The starting design was an antibody Fv against an acyl carrier protein from Pseudomonadota, and it sat on the target mainly through its VH loops.

Target sequence: MTIDIDELKNLILDAAEKEEPDGGISPDEVLFGEESRLDLDSIDALQISMAIQQRYGIRLSDSKETRRAMASLQSLAAFLSQ

Starting design: VH: QVQLQESGPGLVKPSETLSLTCTVSGGSISDSYYIWGWIRQPPGKGLEWIGSIWLDWWPNYNPSLKSRVTISVDTSKNQFSLKMNSMTAADTAVYYCARETAAPIGALDLRILIWFDYWGQGTLVTVSS VL: QSALTQPPSVSGAPGQRVAISCTGSSAKTRGILVIHWYQQLPRTAPKLLIYGNSNRPSGVPDRFSGSQSGTSASLVITGLQPEDEADYFCQSFDNKGLRRVFGTGTKVTVL

Predicted complex (target, then binder):
């Protein structure tokens, strides 16, 4: 499966009901935590994981796996391409 | 069948910290399909959501309580916990832990629904000098 | 922010029909109102009765039904039985504030 990073970005922003920050989101930019510009919390992460399952049919089922996959757009796209 | 059980002190002195633990059996707190929450009910009154946690990520809190509430997870014990600082008589209530389920609203709407499908039996916490 | 208002009490004789409303505030009229319902028998924990406006989990009798229109939802109990005497709460999830909002509660009395 080939993953369009811009499509994935828009899915994440729509699921979390967030606006894209100034300058856009680079593929390696961290999505969660203190260093992130998106102000996402754990319920946003759940909303994103459900949107991913609905769009791509892939379930994020483990806490450590989920953290690694959702670190950035790039890491998430790589996880979904497997 | 998942079961939830609250444990902790039934009596807390004013200004002290409440600490409660919810033990989960028949299911895993690390299951990414579920959220784990705390709700309270003052005697004879309604239900108030306190906060919730997904996996072991940072929690989501009721804004009215956020400044004095901490929720955490211990995955090795399959438990999640509530700490509430600066207790007063107004905090006297039955405290429930509960499992939450989420679902999308619909195919074209990525917003979600969240509801409570299993509850613990509750524990009465009285705040008295 | 969002409030869910229920009548404080309703009553009916055995075998009758009762309905409990759950009404959102005017601030919620722009969104889709999806309501879940809980039954709380005396001195017990709440129990899920209806989710997603109208879905009954396994074990809930079909005399309980739910519906939604506009800013209001309704729980209907037909064939009212003495064991239905309980408190009933509606609940929604506020996607903007990520908050779980409970209704004010309704006591059902069986006469």
């Amino acid at each position: 499966m080939t993953i369009d990073i811009d499509e994935l970005k828009n899915l994440i922003l729509d699921a979390a009901e967030k606006e894209e920050p100034d300058g856009g989101i680079s593929p390696d930019e961290v999505l969660f935590g203190e260093e992130s510009r998106l102000d996402l919390d754990s319920i946003d992460a759940l909303q994103i994981s459900m949107a991913i399952q609905q769009r791509y049919g892939i379930r994020l089922s483990d806490s450590k796996e989920t953290r690694r996959a959702m670190a950035s757009l790039q890491s998430l796209a790589a996880f979904l391409s497997q | 069948q998942v079961q939830l059980q609250e444990s902790g002190p039934g009596l807390v002195k004013p200004s002290e910290t409440l600490s409660l633990t919810c033990t989960v059996s028949g299911g895993s707190i690390s299951d990414s399909y579920y959220i784990w929450g705390w709700i309270r009910q003052p005697p004879g009154k309604g239900l108030e959501w306190i906060g919730s946690i997904w996996l072991d990520w940072w929690p989501n809190y009721n804004p009215s309580l956020k400044s004095r509430v901490t929720i955490s997870v211990d995955t090795s014990k399959n438990q999640f916990s509530l700490k509430m600082n600066s207790m007063t008589a107004a905090d006297t209530a039955v405290y429930y832990c509960a499992r939450e389920t989420a679902a999308p609203i619909g195919a074209l709407d990525l917003r979600i629904l969240i509801w409570f499908d299993y509850w613990g039996q509750g524990t009465l916490v009285t705040v008295s000098s | 922010q969002s409030a869910l208002t229920q009548p404080p009490s309703v009553s009916g004789a055995p075998g009758q029909r009762v309905a409990i409303s759950c009404t959102g505030s005017s601030a919620k009229t722009r969104g889709i109102l999806v309501i879940h319902w809980y039954q709380q028998l005396p001195r017990t924990a709440p129990k899920l009765l209806i989710y997603g406006n109208s879905n009954r989990p396994s074990g809930v009798p079909d005399r309980f039904s739910g519906s939604q229109s506009g800013t209001s939802a309704s729980l209907v109990i037909t064939g009212l039985q003495p064991e239905d005497e309980a408190d009933y709460f509606c609940q929604s999830f506020d996607n903007k504030g990520l908050r779980r909002v409970f209704g004010t509660g309704t006591k059902v009395t069986v006469l």

The structures and binding outcomes here are predictions from modeled complexes, and none was measured. Numbering runs sequentially along each chain. Binder residues are marked VH or VL, and unmarked residues are the target's.

VH W54, W57 and W58 gathered around S42, near the start of a target helix. CDR-H3 lay farther along that helix, against Q47, M50 and Q54, while VL L98 rested on I43. To one side, VH D31 and D56 formed salt bridges with R59 and R67, respectively.

The first mutant was VL R100K. On this prediction, it would make binding stronger. The arginine had only grazed I43 and the lysine made no lasting contact, so any benefit was probably indirect. Elsewhere, VH N60 gained a hydrogen bond to S42, VH Y33 reached M50 and VH I112 reached L46. The edit was kept.

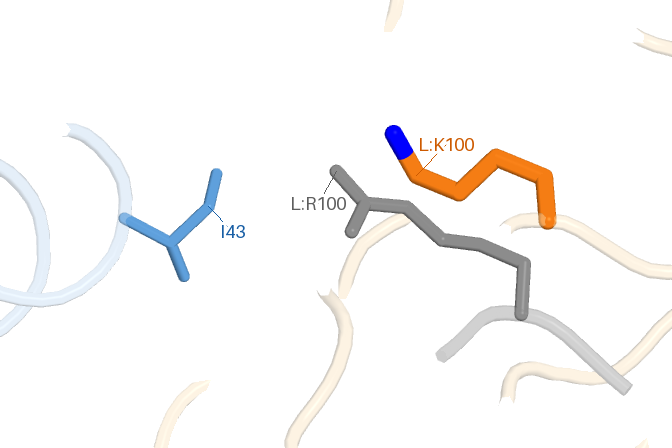
VL R100K near I43, with the old side chain in gray, the new one in orange and the target in blue. Here and below, any dashes link polar atoms that lie close in one sampled model; a bond that most other predictions lack is treated as absent in the text.

Next came VH L55W, D56F and I112F with VL R30F. What this mutant did to predicted binding, relative to the best design so far, was reduce it. Phenylalanines erased the salt bridges from VH D56 to R67 and from VL R30 to E17, while VH W55 lost T66 and VH F112 lost L46. Giving up charge pairs was a plausible cost, though no edit was tested alone.

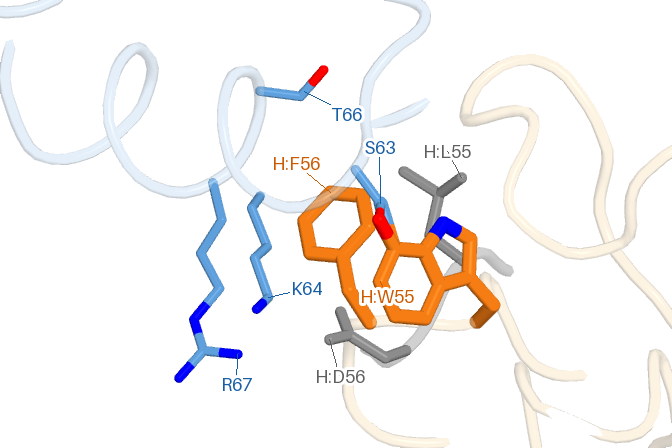
VH D56F and L55W beside S63, K64, T66 and R67.

VH Y33Q probably left the binder holding the target less tightly. The tyrosine had lain against M50 and R59 and hydrogen-bonded to Q53, whereas glutamine kept only R59. A flexible, polar side chain may have been a poor fit beside the methionine.

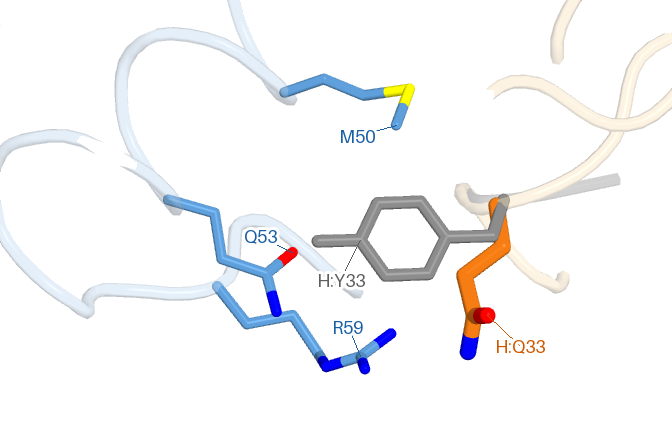
VH Y33Q with M50, Q53 and R59.

It seemed from the model that VH A102S bound less strongly than the best design so far. Alanine had just brushed L46 and M50. Serine leaned on M50, but the binder shifted and VH W58 and N60 lost their hydrogen bonds to S42. The hydroxyl may have been awkward on this greasy patch.

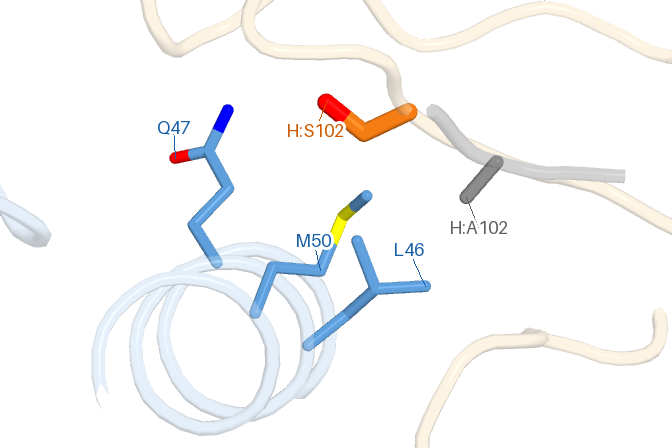
VH A102S with L46, Q47 and M50.

The short version for VH S30N, L55T, L108I and R111V: binding was predicted to worsen. VH N30 added hydrogen bonds to D62 and S63, but VH T55 lost T66, and the other two new side chains had no stable partner. The salt bridge to R67 and the VH W58 bond to S42 also vanished, perhaps outweighing the gains.

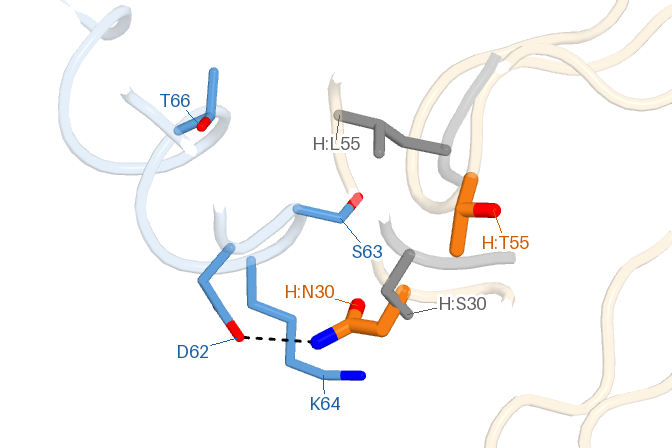
VH S30N and L55T beside D62, S63, K64 and T66.

VH Y33F, W58S, A103F and L110W were evaluated together, and the computed binding was weaker. VH F33 lacked the hydroxyl that had bonded to Q53, and VH S58 no longer covered F32. VH W110 traded D14 and A51 for M50, while VH F103 hardly met the target. Several of these changes could have contributed.

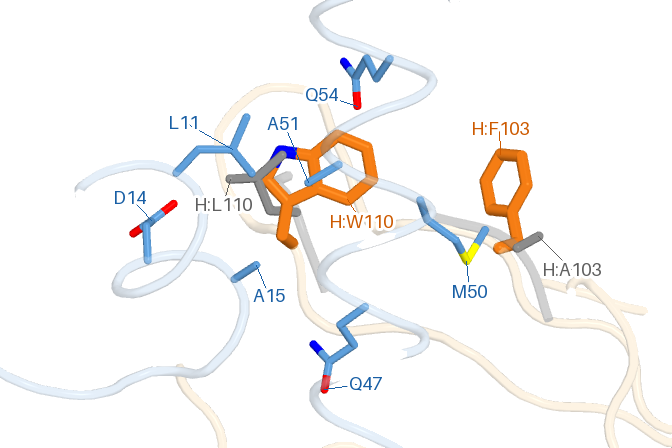
VH L110W and A103F with L11, D14, A15, Q47, M50, A51 and Q54.

On the prediction for VH P104L, binding would be about the same. Leucine kept the proline's contact with M50 and extended to Q54, but the extra reach brought no clear benefit, and the proline stayed.

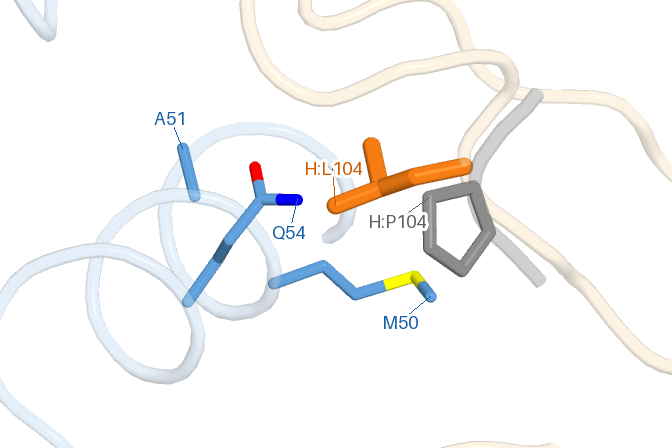
VH P104L with M50, A51 and Q54.

What VL G97T did to modeled binding was reduce it. The glycine had skimmed I43, and threonine made no persistent contact. The contacts with S42, L46 and M50 that had arrived with VL R100K disappeared, suggesting that a branched residue disturbed the way this loop seated the Fv.

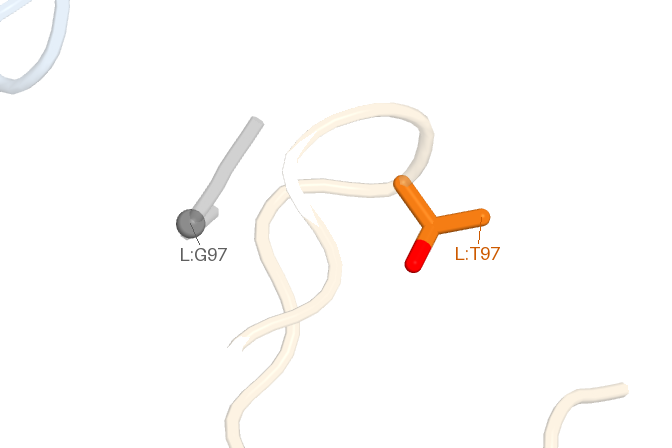
VL G97T, with the old binder laid onto the new pose and no target residue close enough to draw.

VH P104F probably left the binder gripping more tightly, according to the prediction. Where proline had met only M50, phenylalanine spread across M50, A51 and Q54. The backbone of VH L110 also bonded to Q47, and VH I114 settled on I43. Those two gains had appeared with leucine as well, so the broad ring and its reach to A51 were the likelier explanation. This mutant became the best design so far.

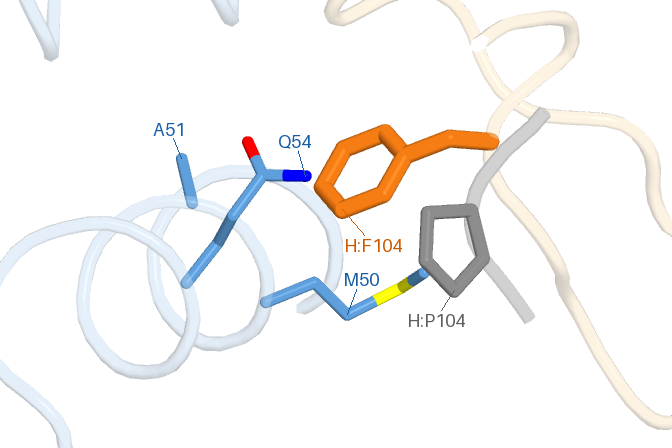
VH P104F with M50, A51 and Q54.

It seemed that VH I112L, as modeled, bound less strongly than that design. Leucine met Q47 and M50 just as isoleucine had, but VH L110 came off D14 and A15, and VH I114 came off I43. Isoleucine's branching near the backbone may have helped position its neighbors.

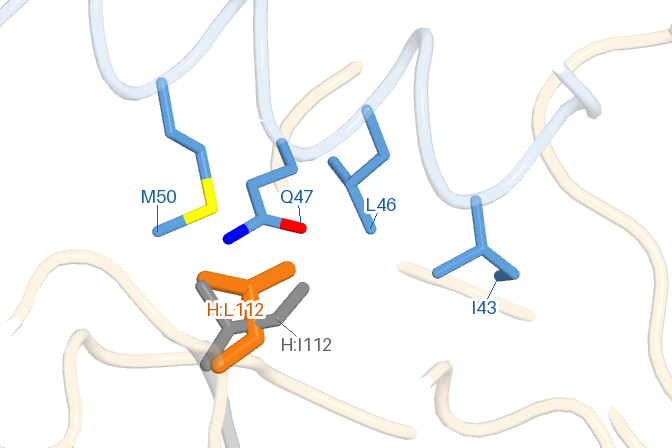
VH I112L with I43, L46, Q47 and M50.

The short version for VH S32R: much worse predicted binding. Arginine preserved the serine's hydrogen bond to the L60 backbone, but it put a positive charge beside R59, and the salt bridge from VH D31 to R59 was lost. Repulsion was a likely cause.

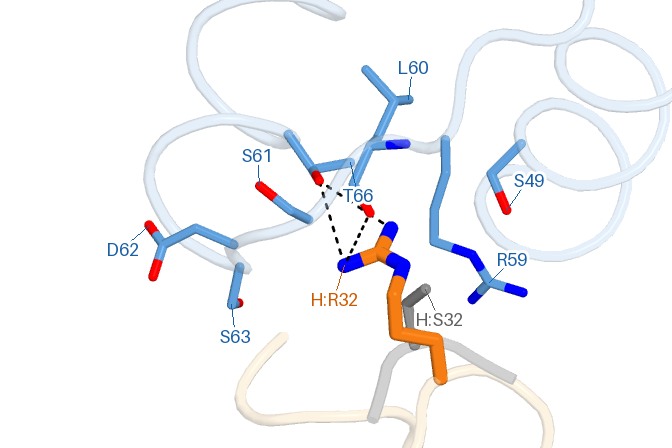
VH S32R with S49, R59, L60, S61, D62, S63 and T66.

VH S32Q, Y33H and I112V were evaluated with VL L98S, and this binder was predicted to bind more weakly. VH Q32 and H33 both turned to R59, abandoning L60 and Q53, and the VH D31 salt bridge broke. VH V112 retained Q47 and M50, but VL S98 lost the leucine's hold on I43. The individual costs could not be separated.

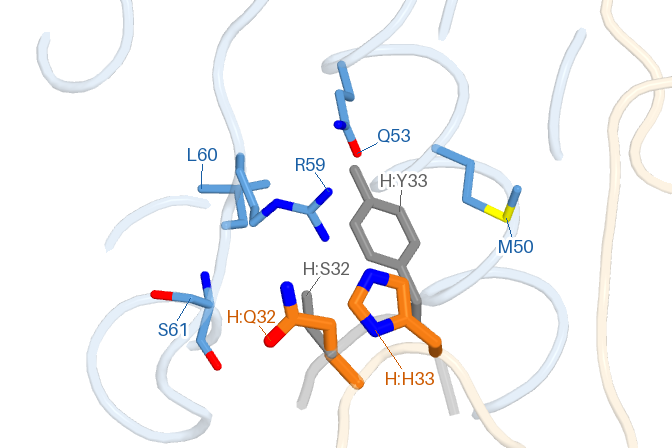
VH S32Q and Y33H with M50, Q53, R59, L60 and S61.

Another mutant combined VH N60L, A103L and I114L with VL T29H. On this prediction, binding would be far weaker. VH L60 lay against D41 and I43 but could not replace the asparagine's hydrogen bond to S42. VH L103 found no partner, VH L114 stayed on I43, and VL H29 gained a bond to E17. The lost S42 bond may have mattered, as may VH A102 leaving M50 and VH F104 leaving Q54.

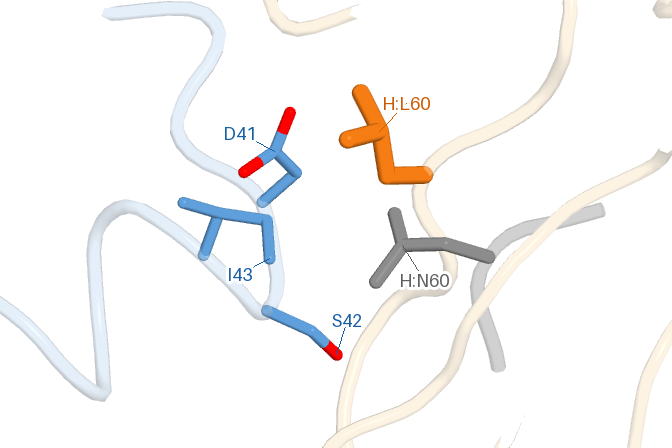
VH N60L with D41, S42 and I43.

What VH Y33I did to predicted binding was essentially nothing, and it was not adopted. Isoleucine gave up Q53 and scarcely reached R59, so the tyrosine's hydrogen bond looked dispensable. Given the earlier result with glutamine, nonpolar bulk may have counted for more here, though the contacts did not show why.

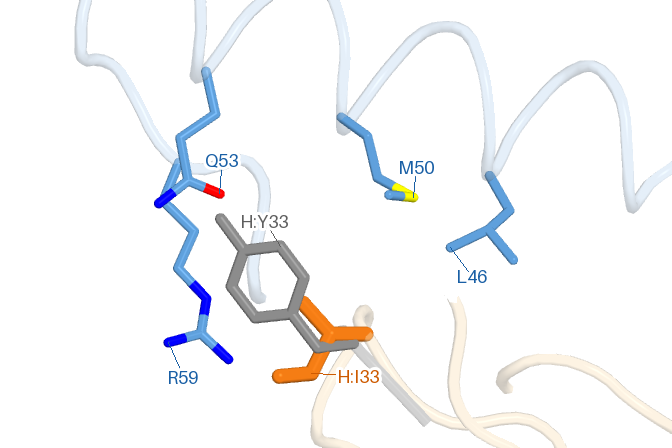
VH Y33I with L46, M50, Q53 and R59.

VH I114T probably loosened the binder's hold in the model. Isoleucine had rested on I43, and the smaller, more polar threonine did not. A new salt bridge from VH R111 to E17 apparently failed to compensate.

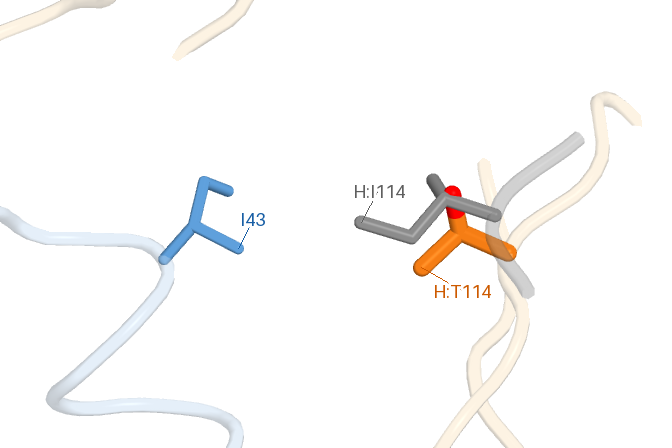
VH I114T near I43.

It seemed from the prediction that VH I114N bound far less strongly than the best design so far. Asparagine left I43 for a hydrogen bond to Q47, and VH L110 lost D14, A15 and Q47. Together with the threonine result, this suggested that the position needed a hydrophobic side chain against I43.

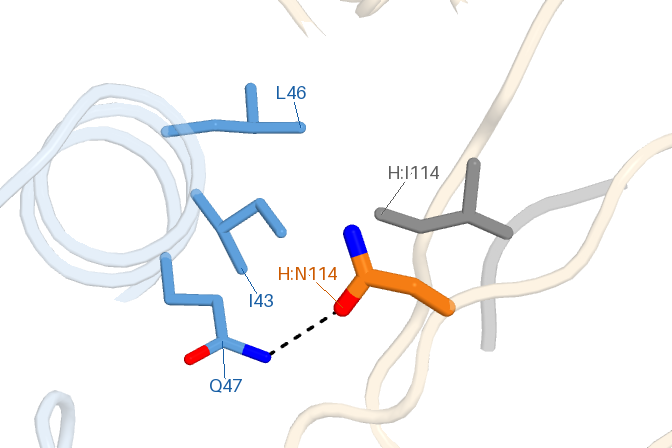
VH I114N with I43, L46 and Q47.

The short version for VH S32I, N60H and A107P with VL N95R: likely better binding, as computed. VL N95 had by then no regular partner, whereas arginine formed salt bridges with D41 and D44, lay against I43 and bonded to Q47. VH H60 kept the S42 hydrogen bond while adding contact with D41 and I43. VH I32 swapped its backbone partner bond for packing against L60 and D62, and the backbone of VH P107 bonded to Q54, which alanine had only grazed. Charge matching was an appealing explanation, but no edit could be credited alone. All four were kept.

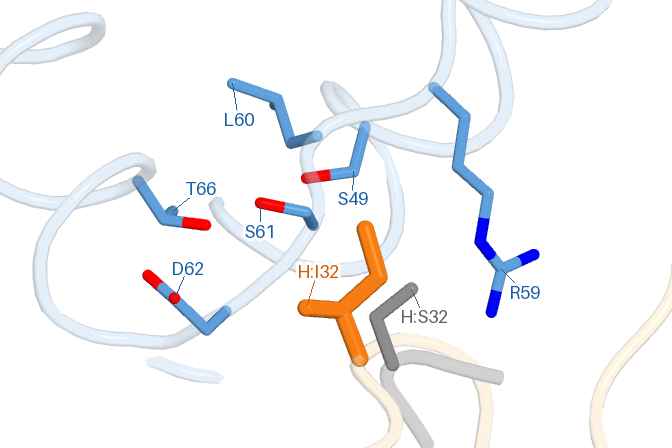
VH S32I with S49, R59, L60, S61, D62 and T66.

That mutant was the best overall, with a confidently modeled interface and far better predicted binding than the start. It carried VH S32I, N60H, P104F and A107P, plus VL N95R and R100K.

Final design: VH: QVQLQESGPGLVKPSETLSLTCTVSGGSISDIYYIWGWIRQPPGKGLEWIGSIWLDWWPHYNPSLKSRVTISVDTSKNQFSLKMNSMTAADTAVYYCARETAAFIGPLDLRILIWFDYWGQGTLVTVSS VL: QSALTQPPSVSGAPGQRVAISCTGSSAKTRGILVIHWYQQLPRTAPKLLIYGNSNRPSGVPDRFSGSQSGTSASLVITGLQPEDEADYFCQSFDRKGLRKVFGTGTKVTVL

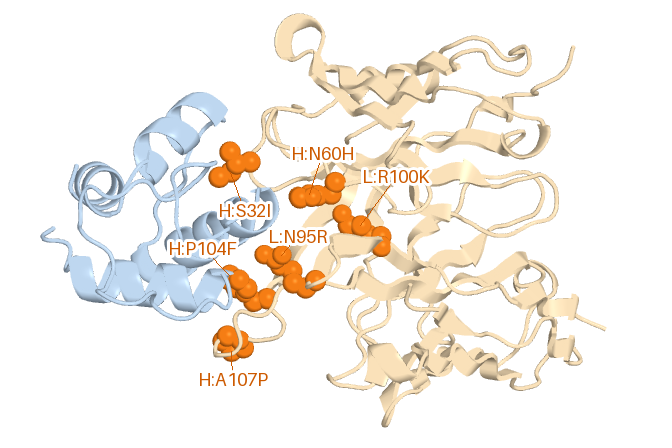
The whole final complex, with the target in pale blue, the binder in pale orange and side chains that differ from the start as orange spheres.

For this target, the predictions favor hydrophobic cover along the helix from I43 to Q54: an aromatic ring at VH 104 over M50 and A51, isoleucines at VH 112 and 114, and alanine at VH 102. VH 33 accepts tyrosine or isoleucine, and VL 97 and 100 do better as glycine and lysine.

Around that core, the best model keeps the CDR-H2 tryptophans near F32 and S42, a side chain at VH 60 that can hydrogen-bond to S42, and complementary charges: VH D31 against R59, VH D56 against R67, and VL R95 against D41 and D44. These features have less direct support, since none was varied alone. The predictions argue against polar replacements facing I43 or M50, and especially against an arginine at VH 32, beside the target's R59.